Editing a minibinder against a DUF655 domain-containing protein

The target was a DUF655 domain-containing protein from Thermoprotei.

Target sequence: MSRRGLESRKEAGREPAMYVLDYLETGNPSDRHFEHRNQPLVQGVGVKYLSLLEAIPLPAVRVEIFERIDLGPHSKVKHIIHVSYDDLTSVARSNLPEALKRVVAENEKLYTEFFNIAEPINIRLHALELLPGVGKKTMKTILEERESRRFENFADIKERVKIDPIKTVVERIIKEMVGGEKYYLFIRPRERTAGEVYLGYLERLHGELL

Starting binder sequence: SKEVERLKKNLEEFKKFSDDEVQEDAAIMRDMLLVGLRRVKRDEPERYEEYAAEIRALLKEHHAFVKSRQ

The predicted pose of the binder on its target:
Amino acid sequence: MSRRGLESRKEAGREPAMYVLDYLETGNPSDRHFEHRNQPLVQGVGVKYLSLLEAIPLPAVRVEIFERIDLGPHSKVKHIIHVSYDDLTSVARSNLPEALKRVVAENEKLYTEFFNIAEPINIRLHALELLPGVGKKTMKTILEERESRRFENFADIKERVKIDPIKTVVERIIKEMVGGEKYYLFIRPRERTAGEVYLGYLERLHGELL
Amino acid sequence: SKEVERLKKNLEEFKKFSDDEVQEDAAIMRDMLLVGLRRVKRDEPERYEEYAAEIRALLKEHHAFVKSRQ
């Protein structure tokens, strides 16, 4: 697939699937004199770009929290929109860590490669140091180990660096979804007016132009 | 080039480091400069030779600076 093909399609930000975070049986409470459909809502997190999504399940379709739903033409859901962390319900927010663990685990090769290719941001700060629990000592251990032999998978990182790579990546993703960061590894910041810097590692790891 | 200017700024900041920090972080500064070569090749290929020459000059400056602090 050519770079032009990626750029000409909305697919660069499009999710192929999502994990369900919450199922809302909120009806429309409008007057019975108006024909309004009562319809549930589903909130989810996308598996490719970590988009936060809201959608309408098809009639008579049931979905479960943590269910993986394909978002192609024959999806269980319709009318998919992007939402913010603040738009999530408290239930969805509470389920986000477990859903993200599943997303990260299902994309193990991509997130392992992040540890192999992460770069300094400036001379005083390395991208790896943005990961919770990764200070200068651990960052230097990661650099030494990856120079000796590339990391193969999460188990390899855990053995050689003594960190939980899924946990630290998930915690960083959530921190970025909440906002208030200077640097963003994975989540595009909503506003760039405060000097926020998007490093775009998801696009880079997917081989996309940033 | 934005990348060349960014690298110049970072090298000037590195020169403010203590002697111990210079020795500890010299490899990181060198890696930033090498990444810079790859970035200008990818992002500014029509001016690559010019910018690469500037970055190689920064690499020489960095090497000399680290040696001077030993």

All structures and effects on binding were predicted by computer, and none was measured.

The first variant combined E24K, R47K and A64E. Binder E24, in helix 2, formed a salt bridge with target K140, while R47 in a loop and A64 in helix 3 had no steady target contact. The edits appeared to impair predicted binding severely, and the starting design remained the parent. The variant could not be placed confidently on the target, probably because E24K turned attraction to target K140 into repulsion, although that edit was not tested alone.

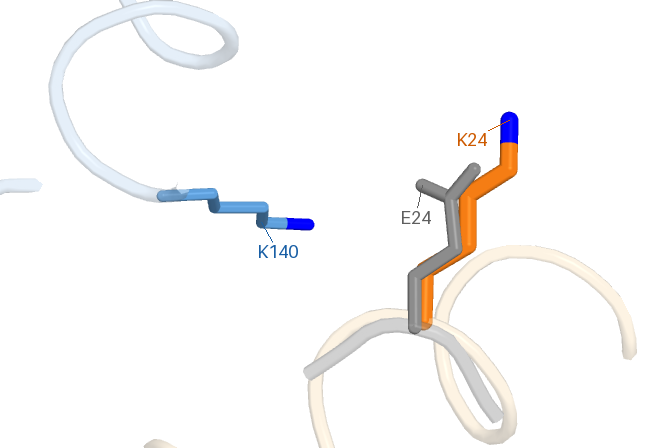
E24K beside target K140, with the old side chain gray, the new one orange and the target residue blue. Here and below, any dashes link polar atoms that lie close in one sampled model; some don't hold up in repeat predictions, and the text doesn't count them.

Next came L33F, at a helix 2 position with no lasting target contact. The model said it strengthened the interface, and this variant became the parent. F33 made no steady contact either, but binder R38 gained a salt bridge with target E119 while approaching the like-charged target R204. The benefit may have been indirect, through a change in how the helix sat.

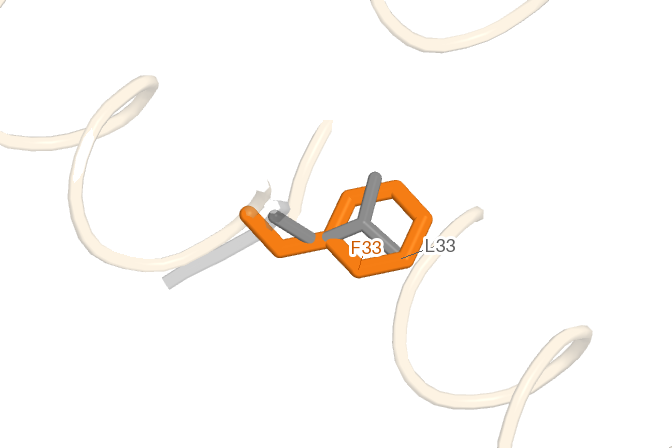
L33F, with no target residue near enough to draw.

E13R, R38K and R39M were tried together. In helix 1, E13 lay against target I123 and formed a salt bridge with target R124; in helix 2, both arginines paired with target E119. The prediction was strongly unfavorable. No reliable binding arrangement emerged. Plausibly, R13 repelled target R124 and methionine could not replace the polar contact at 39.

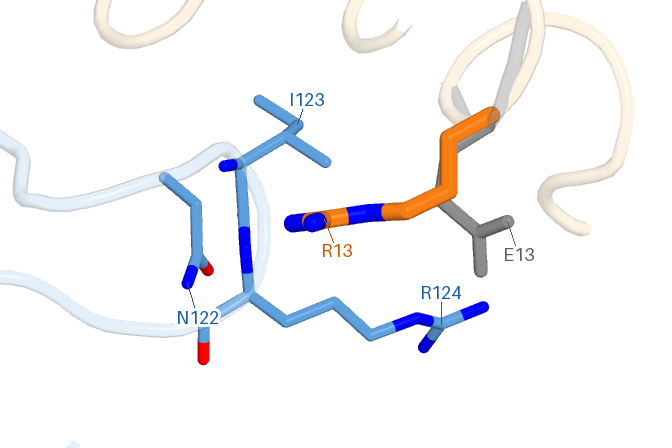
E13R laid onto the parent's pose, near target N122, I123 and R124.

D43N removed a charge from a helix 2 residue with no steady target partner. Predicted engagement persisted essentially unchanged, and the edit was not kept. N43 also found no partner, suggesting that this charge mattered little to the interface.

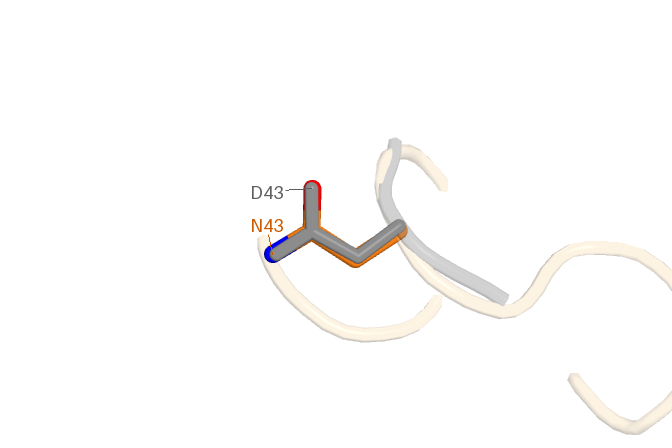
D43N, with no target residue within drawing distance.

The following variant carried F14V, D25E and M29V. F14 in helix 1 and M29 in helix 2 both rested on target I123, and binder D25 paired with target K140. The combination appeared to harm modelled binding greatly. Its position on the target was uncertain. The shorter valines may have failed to reach target I123, though the longer acid at 25 could also have contributed.

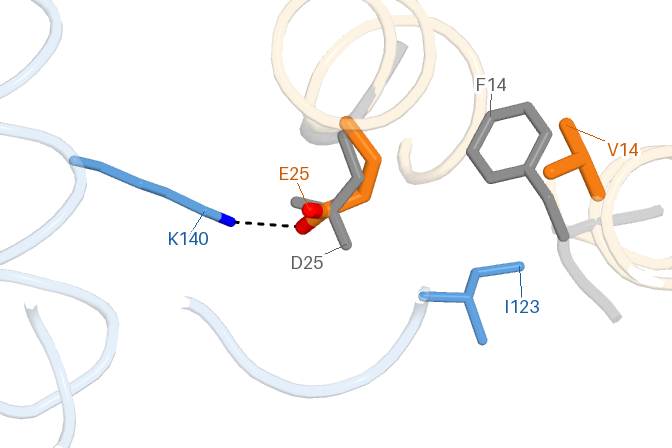
D25E and F14V with target I123 and K140.

E13A, F17W and R42M followed. Binder E13 and the loop residue F17 both touched target I123 and R124, whereas R42 in helix 2 had no steady contact. According to the model, the interface weakened sharply. There was no trustworthy complex to inspect, but alanine could not keep the salt bridge to target R124, and tryptophan may have crowded the same patch.

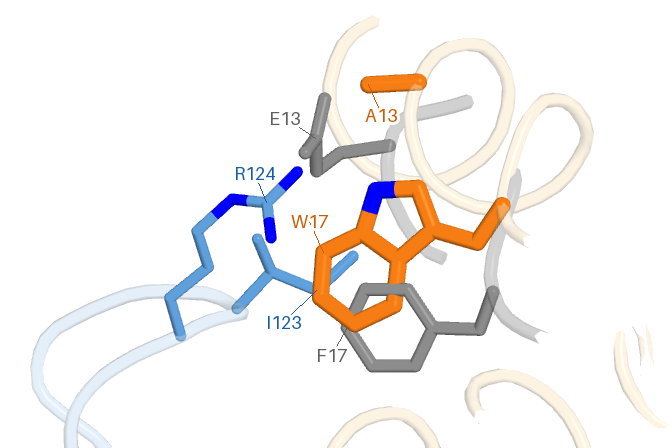
F17W and E13A with target I123 and R124.

Another variant combined D25N, M32N and R47K. In helix 2, D25 paired with target K140 and M32 covered target P120, N122 and I123; the loop residue R47 had no steady partner. The predicted effect was strongly favorable, and this variant, still carrying L33F, became the parent.

N25 now formed a hydrogen bond with target K136, N32 only grazed target P120 and I123, and K47 remained without a partner. The binder had also shifted. In helix 1, R6 and N10 lost hydrogen bonds to the target backbone, and E13 loosened from target I123. In helix 2, E21 gained a salt bridge with target R124, I28 met that same arginine, and A27 settled against target K140. The asparagines may have allowed a better seating of helix 2, but no single edit could be credited.

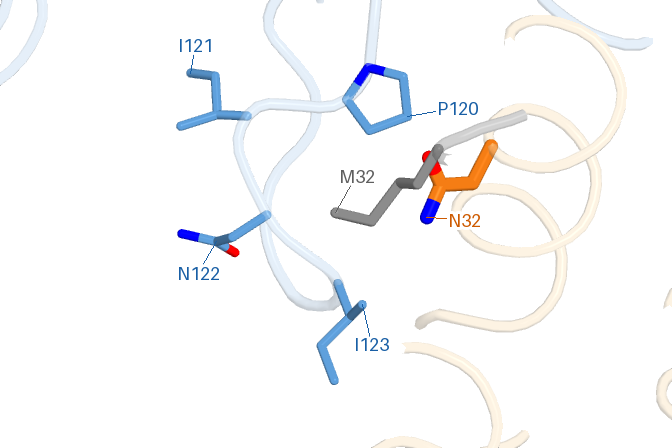
M32N beside target P120, I121, N122 and I123.

E13F, F14L and D31F were then made on this parent. Binder E13 and F14 only brushed target I123. D31, in helix 2, nestled against target P120 and L143, with a hydrogen bond to target H126 and a salt bridge to target R146. Predicted engagement waned steeply, and the variant had no convincing placement. D31F was the likeliest cause, since a bulky, nonpolar ring could supply neither polar bond.

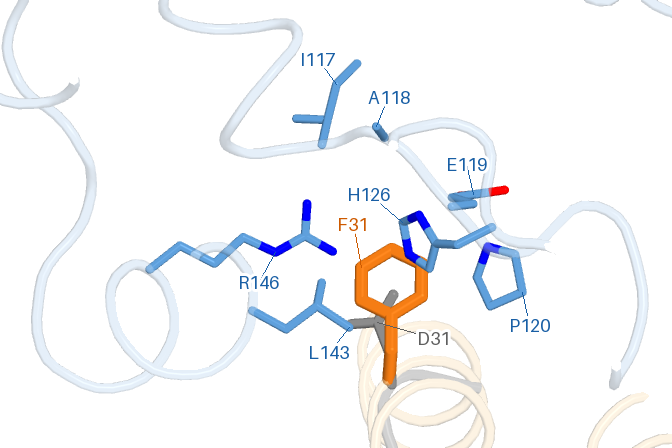
D31F laid onto the parent's pose, among target residues including P120, H126, L143 and R146.

V35T altered a helix 2 valine that leaned on target E119. It appeared to have little effect on predicted binding and was not carried forward. T35 kept the contact, and binder D31 gained packing against target H126. Threonine has nearly the same branched shape as valine, which probably let it fill the same space.

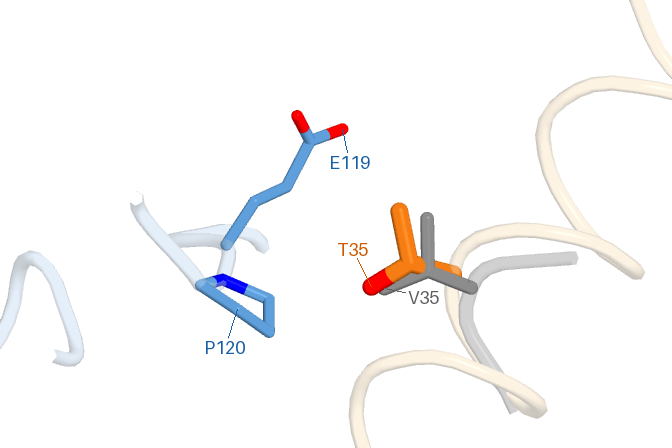
V35T beside target E119 and P120.

V35S replaced the same valine, against target E119, with serine. The model indicated a much weaker interface and gave no dependable placement. Serine has threonine's hydroxyl but lacks its methyl group, so the comparison suggested that this position tolerated some polarity but needed the bulk of the branch.

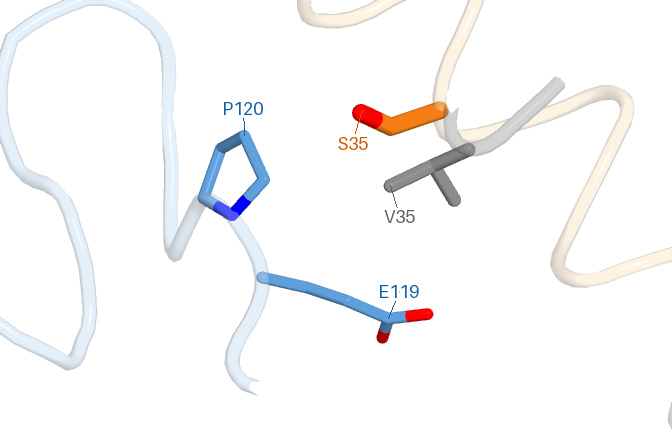
V35S beside target E119 and P120.

R39K changed the helix 2 arginine that paired with target E119. The prediction was about neutral, and the parent stayed. K39 preserved the salt bridge, so either positive side chain seemed to serve.

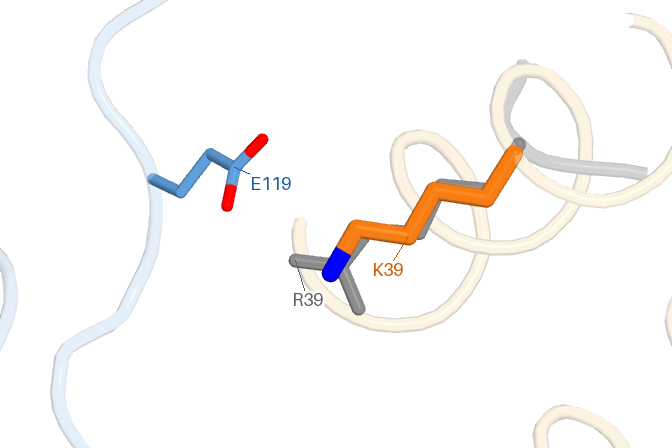
R39K with target E119.

E24Q, N25V and D31E all fell in helix 2. E24 skimmed target K136 and M139, N25 hydrogen-bonded to target K136, and D31 sat among target P120, H126, L143 and R146. Computed engagement fell markedly. Q24 still grazed target K136, while V25 traded its hydrogen bond for packing against target R124 and K136. E31 kept its packing and salt bridge but lost the hydrogen bond to target H126, and binder L34 came away from target E147. The lost hydrogen bonds may explain the result: glutamate preserves aspartate's charge, but its extra carbon changes the geometry.

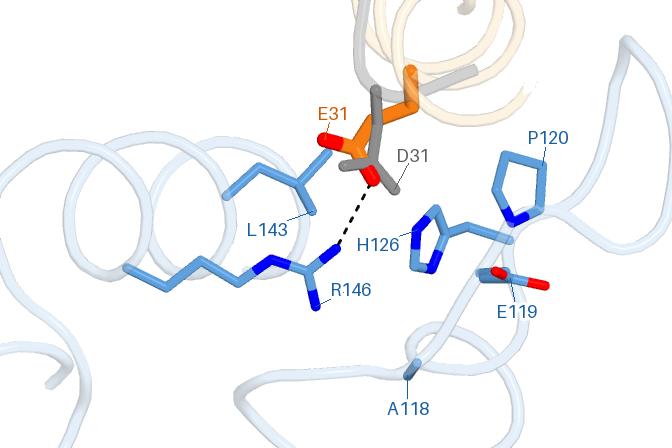
D31E among target residues including P120, H126, L143 and R146.

E13R, E21V and A27L came together. In the parent, E13 lightly touched target I123, E21 paired with target R124, and A27 lay against target K140. The set appeared to impair predicted binding substantially. R13 now rested on target I123 and L27 reached target E144 as well as K140, but V21 scarcely met target R124, and binder L34 left target E147. The added packing probably could not repay the lost salt bridge, and leucine may also have propped the helix away.

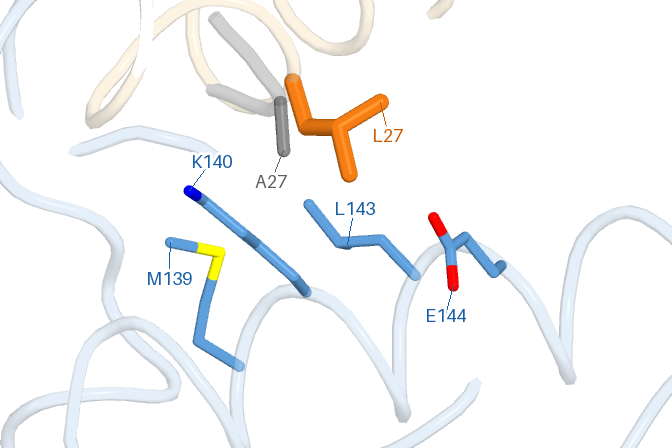
A27L with target M139, K140, L143 and E144.

R39D reversed the charge of the arginine paired with target E119. The predicted effect was highly unfavorable. No confident complex was found, most likely because the short acid repelled target E119.

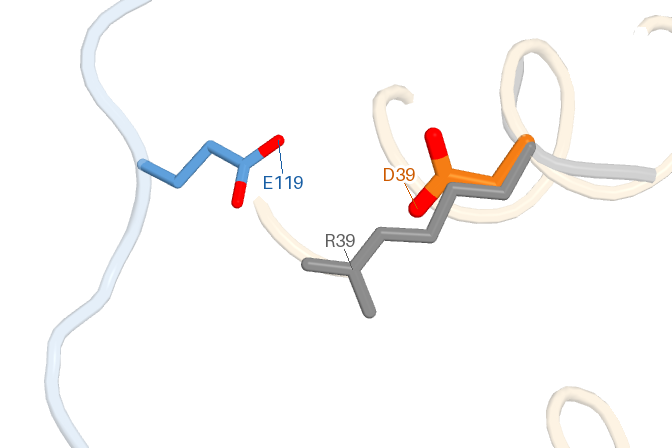
R39D laid onto the parent's pose, beside target E119.

R39H put histidine in place of that same salt-bridging arginine. Modelled engagement held about level, and the edit was not adopted. H39 hydrogen-bonded to target E119, binder R38 gained a hydrogen bond to the backbone of target I117, and binder M29 lost contact with target I123. A hydrogen bond thus seemed able to stand in for the salt bridge.

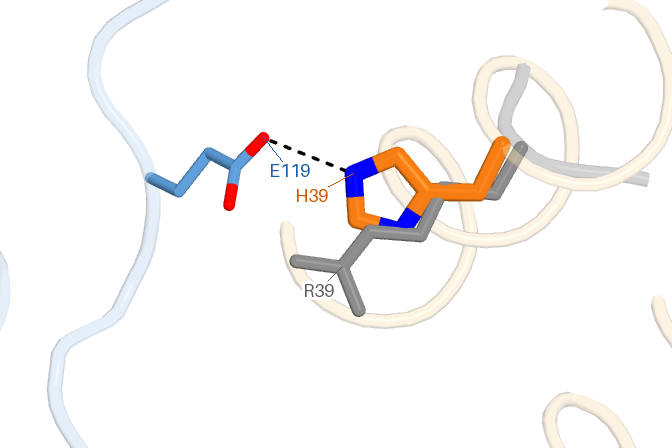
R39H with target E119.

The best design overall carried L33F, D25N, M32N and R47K. It had a confidently modelled interface and was predicted to bind far better than the starting design.

Final binder sequence: SKEVERLKKNLEEFKKFSDDEVQENAAIMRDNFLVGLRRVKRDEPEKYEEYAAEIRALLKEHHAFVKSRQ

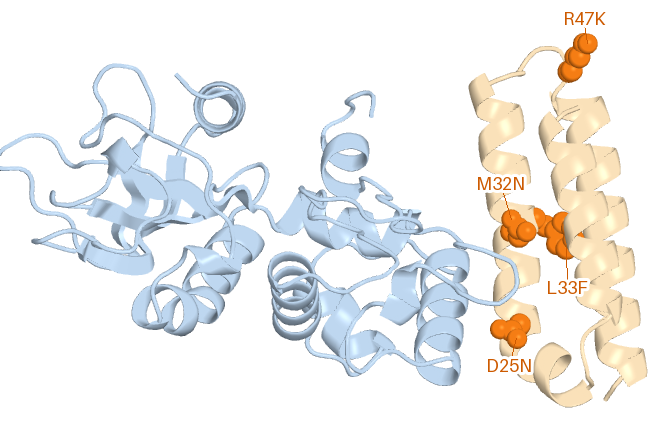
The final complex, with the target pale blue, the binder pale orange and side chains that differ from the start as orange spheres.

The predictions favor a binder that meets this target mainly through helix 2. At its center, hydrophobic I28 lies against target P120, I123 through H126, and M139, while binder N10, F17 and M29 help cover target I123. Around them, polar partners match the target's charges: binder E21 with target R124, N25 with target K136, R30 with target E147, and D31 with target R146 and its neighbor in space, H126. The models also favor a small A27 and keeping N25 and N32 together, although the evidence for positions 21, 25, 27, 31 and 32 comes only from combined edits.

Single edits support phenylalanine at 33, a branched valine or threonine at 35, and a positive charge or hydrogen-bond donor at 39, where arginine, lysine and histidine performed alike. The predictions argue against serine at 35 and aspartate at 39 and, less certainly, against removing the acid at 21 or enlarging the aspartate at 31.